Target, a DUF4224 domain-containing protein from Dyella sp.: MIHDALITADELAQVTGYDQDAALKRALTQAGIRWFPGKNGRPWTTISLINAAGGLKVLAQNDDGLYQGNIL

Starting antibody Fv: VH: QVQLQQPGAELVKPGASVKMSCKASGYTISKSGITWVKQRPGQGLEWIGDIYTEYDVINYNEKFKSKATLTVDTSSSTAYMQLRSLTSEDSAVYYCARLDTGKKGSGYVMDYWGQGTSVTVSS VL: DIVLTQSPVSLAVSLGQRATISCRASESVVNEFLKRLYWYQQKPGQAPKLLIYRVSNLESGIPARFSGSGSRTDFTLTIHPVEADDVATYYCQQGFVLPVTFGGGTKLEIK

Binder residues are labelled HC (heavy chain) or LC (light chain) and numbered sequentially along each chain; unlabelled residues belong to the target. The site spans the target's N-terminal loop, a strand at Leu6 to Thr8, the helices bearing Glu11 and Ile47, and the stretch from Gly38 to Trp44. HC CDR-H2 lies against Leu6, Thr8 and Trp44, CDR-H3 reaches from Ala5 to Gln14, and the LC loops meet the helices and the N-terminal loop. All structures here are predictions, and every outcome is computed from them rather than measured.

The first variant combines LC Phe33Met and LC Leu98Ile. LC Phe33 rests on Val15, Leu56, Lys57 and Ile71, and LC Leu98 on His3, Asp4 and Ala5. The pair is computed to be neutral and is not kept. LC Ile98 retains its partners, while LC Met33 holds only Leu56, and HC Gly105 loses a backbone hydrogen bond to Gln14. LC Leu34 picks up Val15 and Leu56, perhaps compensating for the missing ring.

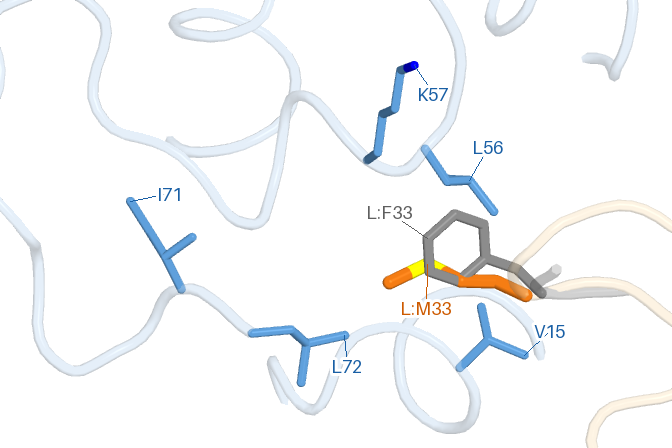
LC Phe33Met near Val15, Leu56, Lys57 and Ile71, with the old side chain gray, the new one orange and target residues blue. Here and below, any dashes link polar atoms that lie close in one sampled model; only those that persist from model to model count as bonds in the text.

LC Arg36Asn replaces a residue that forms a salt bridge with Glu11 and a hydrogen bond to the Leu6 backbone. This is computed to be strongly unfavorable, and no reliable pose emerges. Asparagine is short and uncharged, so it probably cannot link strand and helix as arginine does.

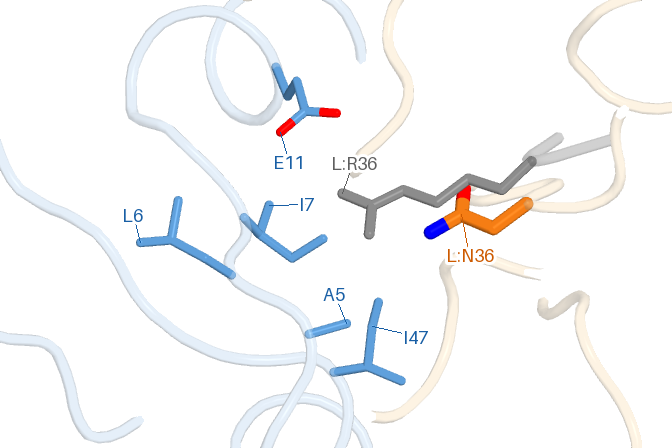
LC Arg36Asn beside Leu6, Ile7 and Glu11.

Next come LC Leu34Ser and LC Leu98Phe, where the leucines touch Glu11 and Ile47, and His3 to Ala5, respectively. The variant is computed to be very unfavorable, with no dependable placement on the target. Serine may give up nonpolar packing, or phenylalanine may crowd the N-terminal loop; the two effects cannot be separated.

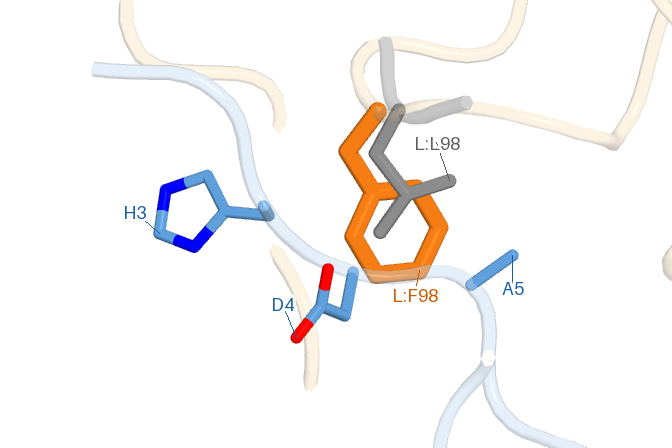
LC Leu98Phe beside His3, Asp4 and Ala5.

In CDR-L3, LC Phe96Ile alters a ring lying on Ile47, and LC Pro99Tyr a proline that just grazes His3. Together they are computed to be strongly unfavorable, and the docking becomes uncertain. Either losing the ring or losing the proline's constraint on the loop could be responsible.

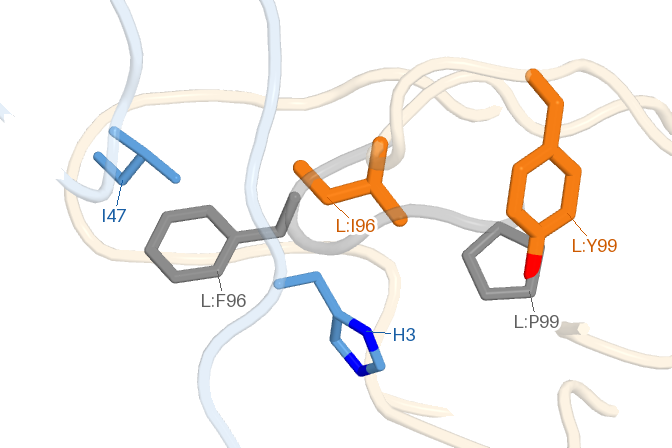
LC Phe96Ile and LC Pro99Tyr with His3 and Ile47.

LC Leu34Phe, paired with LC Leu98Ile, revisits the leucines that meet Glu11 and Ile47 and the N-terminal loop. The computed effect is negligible, so the starting design stands. LC Phe34 touches Ile7, Glu11, Val15 and Ile50, LC Ile98 keeps its contacts, and the HC Gly105 bond to Gln14 again disappears. There seems to be room for a ring here, but no net benefit in this pairing.

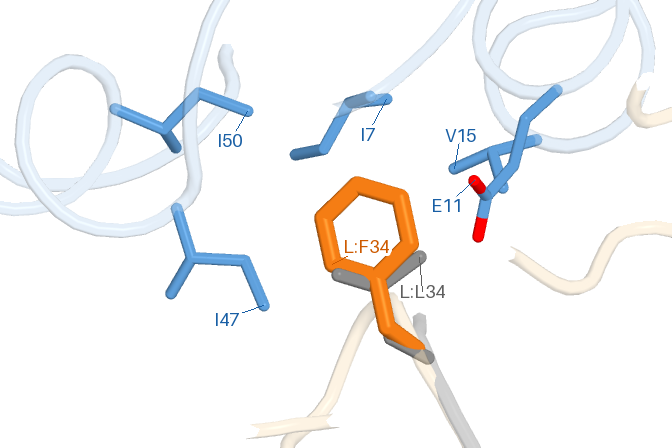
LC Leu34Phe among Ile7, Glu11, Val15, Ile47 and Ile50.

LC Phe33Tyr adds a hydroxyl to the ring that contacts Val15, Leu56, Lys57 and Ile71. It is computed to be favorable and becomes the best design so far. The tyrosine keeps Val15 and Leu56 and exchanges the other two for Ile50. No hydrogen bond from the hydroxyl appears, so the gain may come from the ring sitting better in this hydrophobic patch.

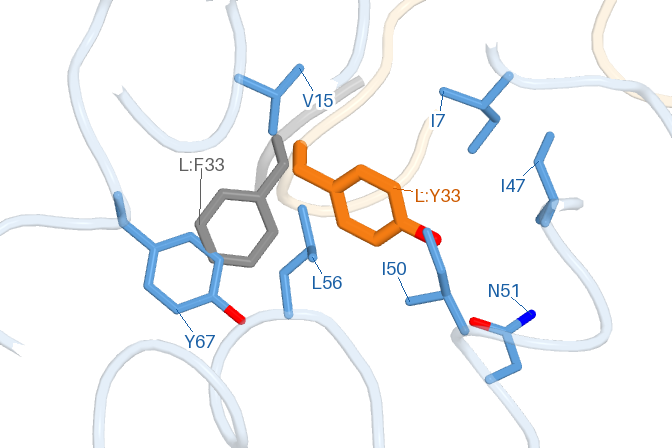
LC Phe33Tyr near Val15, Ile50 and Leu56.

On that background, HC Glu54Gln is combined with HC Ser106Gly. The glutamate has a backbone-to-backbone hydrogen bond with Lys39 and, in this model, a salt bridge with Arg42; the serine only brushes Glu11. The pair is computed to be neutral and is set aside. HC Gln54 keeps the backbone bond but loses the salt bridge, and HC Gly106 still brushes Glu11. Elsewhere, HC Gly102 bonds to Gln14, LC Tyr33 and LC Arg54 reach Leu72, and LC Leu34 leaves Glu11. The salt bridge appears dispensable, although the new contacts could mask its loss.

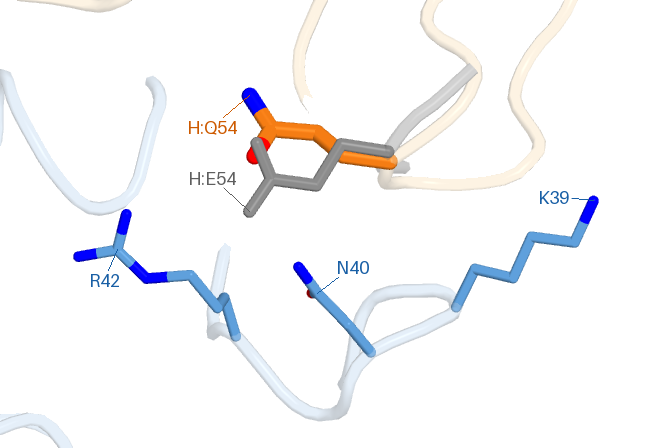
HC Glu54Gln beside Lys39, Asn40 and Arg42.

HC Ser106Leu changes the same serine at the edge of Glu11. This mutation is computed to be highly unfavorable, leaving no convincing pose. Since glycine was tolerated, the likely problem is bulk, which could crowd the helix or distort CDR-H3.

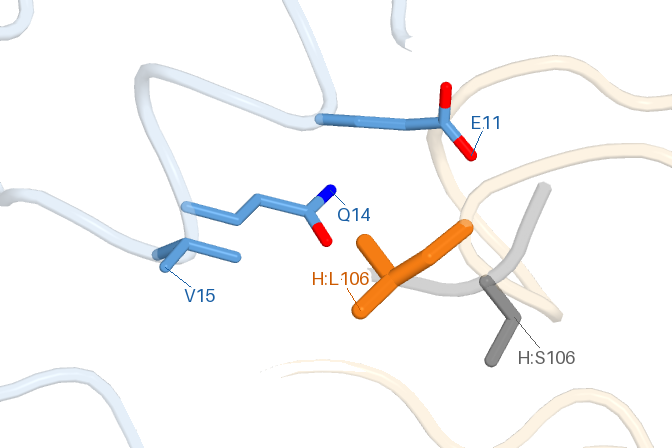
HC Ser106Leu near Glu11, Gln14 and Val15.

One position earlier, HC Gly105Thr replaces a glycine that now makes only glancing contact with Glu11 and Gln14. The change is computed to be favorable and is carried forward. HC Thr105 packs against Glu11 and Leu72. Its small, branched side chain plausibly fills a gap and may also steady the loop.

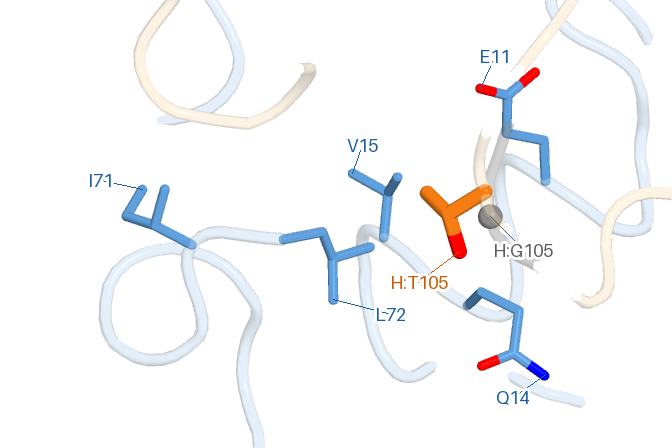
HC Gly105Thr near Glu11, Gln14 and Leu72.

HC Thr105Gly removes that side chain from Glu11 and Leu72, while HC Gly107Pro changes a residue whose backbone hydrogen-bonds to Glu11. The combination is computed to be unfavorable. HC Gly105 makes only faint contacts, and HC Pro107 lies on Leu6 and Thr8 without the hydrogen bond. Undoing the previous gain probably contributes, and proline, which lacks a backbone NH, may add to the cost.

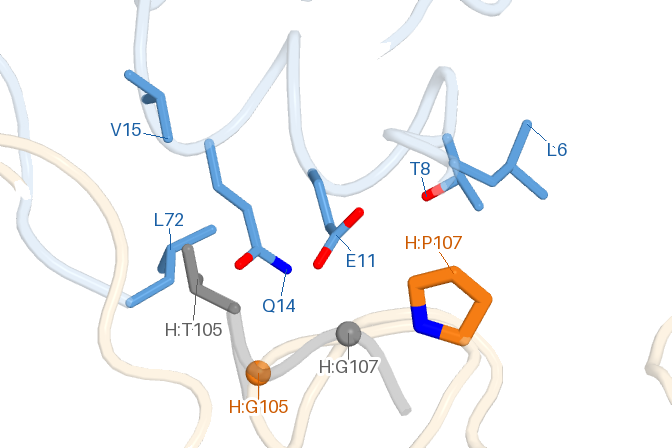
HC Thr105Gly and HC Gly107Pro near Leu6, Thr8, Glu11 and Leu72.

LC Glu32Ile swaps a glutamate that lightly touches Tyr67 and Ile71. It is computed to be unfavorable. The isoleucine only skims Tyr67, while HC Glu54 shows its salt bridge to Arg42 and HC Thr105 gains a hydrogen bond to Gln14. These contacts do not explain the decline.

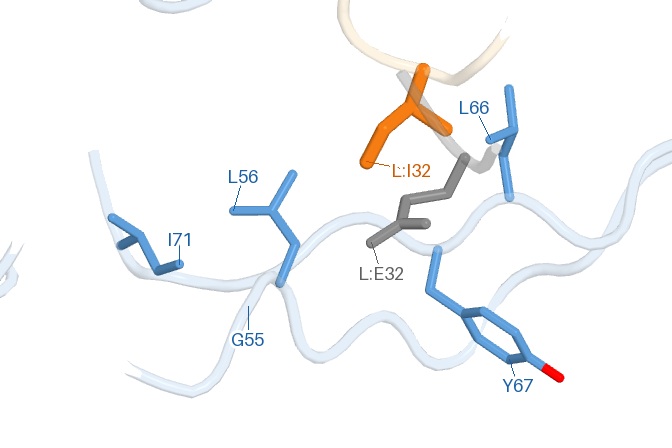
LC Glu32Ile near Leu56, Tyr67 and Ile71.

HC Asn59Arg and HC Val109Leu change two residues with no consistent target contact. This variant is computed to be favorable, and both mutations join the best design so far. HC Arg59 hydrogen-bonds to the backbones of Ile2, His3 and Asp4 and lies against His3, whereas HC Leu109 stays off the target. Arginine's reach and multiple donors suit an exposed backbone, making it the likelier cause, but neither mutation is tested alone.

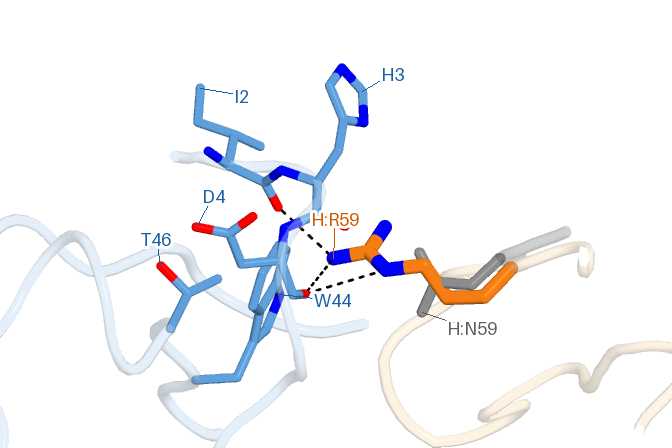
HC Asn59Arg beside Ile2, His3 and Asp4.

LC Leu34Ser returns, now with LC Arg54Ala. The leucine sits on Ile7, Glu11 and Ile47, and the arginine has no stable contact. The result is computed to be unfavorable. LC Ser34 scarcely reaches Ile47 and Leu72, and LC Ala54 makes no steady contact. LC Glu32 and LC Lys35 gain Leu72 and LC Arg36 gains Ile47, but HC Tyr55 loses Leu6 and HC Arg59 its bond to Asp4. Lost hydrophobic packing would fit both serine variants, though each carries a second mutation.

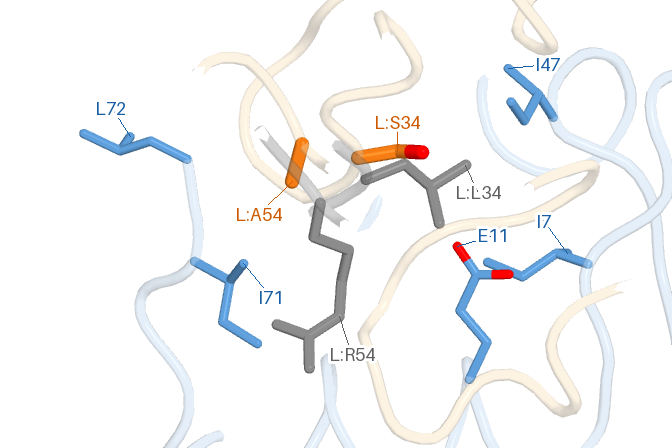
LC Leu34Ser and LC Arg54Ala with Ile7, Glu11, Ile47 and Leu72.

HC Arg59Lys changes the arginine bonded to Ile2, His3 and Asp4, and LC Arg54Tyr the one lacking a stable contact. Together they are computed to be unfavorable. HC Lys59 bonds to Ile2 and Asp4 but loses His3, LC Tyr54 finds no partner, and HC Tyr55 slips off Leu6. Lysine's single amine may be a poor substitute for the broad guanidinium group, although an indirect role for LC Arg54 remains possible.

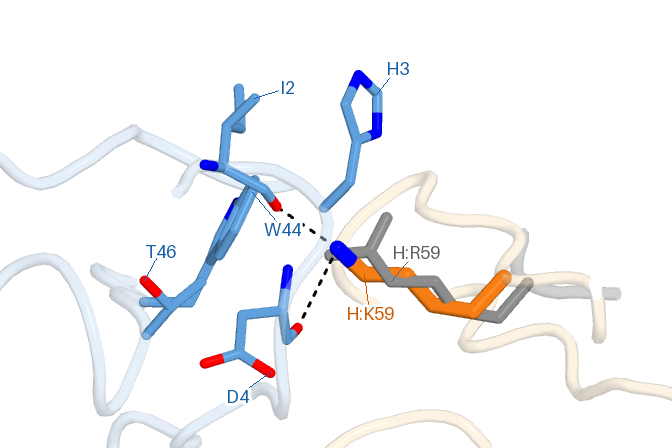
HC Arg59Lys beside Ile2, His3 and Asp4.

HC Glu54Trp and HC Tyr55Asp alter neighbors in CDR-H2. The glutamate engages Lys39 and Arg42; the tyrosine contacts Leu6, Thr8, Gly38, Arg42 and Trp44 and hydrogen-bonds to the Ala9 backbone. The pair is computed to be strongly unfavorable, and no trustworthy pose results. A small, charged aspartate is unlikely to replace so well-embedded a ring, and the tryptophan may also clash.

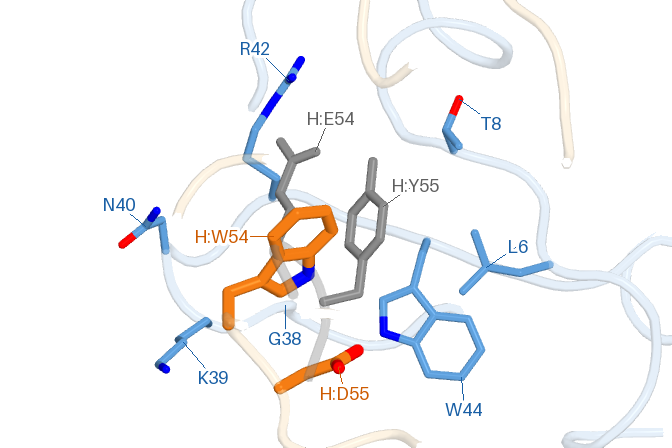
HC Glu54Trp and HC Tyr55Asp laid onto the earlier design's pose, with Leu6, Thr8, Lys39, Arg42 and Trp44.

The best design overall carries LC Phe33Tyr, HC Gly105Thr, HC Asn59Arg and HC Val109Leu, and is computed to be far more favorable than the start. In its confidently predicted interface, LC Tyr33 also reaches Ile7, and HC Thr105 lies on Asp10, Glu11 and Gln14.

Final sequence: VH: QVQLQQPGAELVKPGASVKMSCKASGYTISKSGITWVKQRPGQGLEWIGDIYTEYDVIRYNEKFKSKATLTVDTSSSTAYMQLRSLTSEDSAVYYCARLDTGKKTSGYLMDYWGQGTSVTVSS VL: DIVLTQSPVSLAVSLGQRATISCRASESVVNEYLKRLYWYQQKPGQAPKLLIYRVSNLESGIPARFSGSGSRTDFTLTIHPVEADDVATYYCQQGFVLPVTFGGGTKLEIK

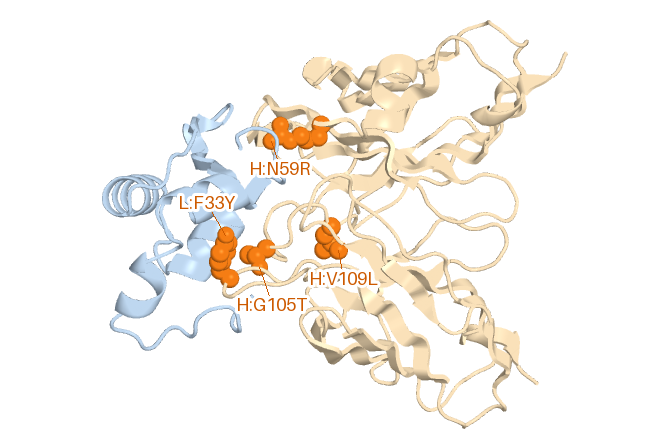
The whole final complex, with the target pale blue, the binder pale orange and side chains that differ from the start as orange spheres.

Against this target, the predictions favor nonpolar cover for Ile7, Val15, Ile47, Ile50 and Leu56, supplied by tyrosine at LC 33, leucine or phenylalanine at LC 34, and LC Phe96. They favor arginine at LC 36 to join Glu11 with the Leu6 backbone, and probably arginine at HC 59 for the N-terminal backbone, with leucine or isoleucine at LC 98 alongside. HC Tyr55 carries the contact around Thr8 and Trp44, supported by HC Tyr52, HC Val57 and HC Tyr108, which these variants leave untested. Near Glu11, small residues fit best: threonine at HC 105, serine or glycine at HC 106, and glycine at HC 107.

The clearest things to avoid are asparagine at LC 36, leucine at HC 106 and isoleucine at LC 32. Paired mutations also warn, less directly, against serine at LC 34, bulk at LC 98, proline at HC 107, and disturbing HC Tyr55, LC Phe96 or LC Pro99.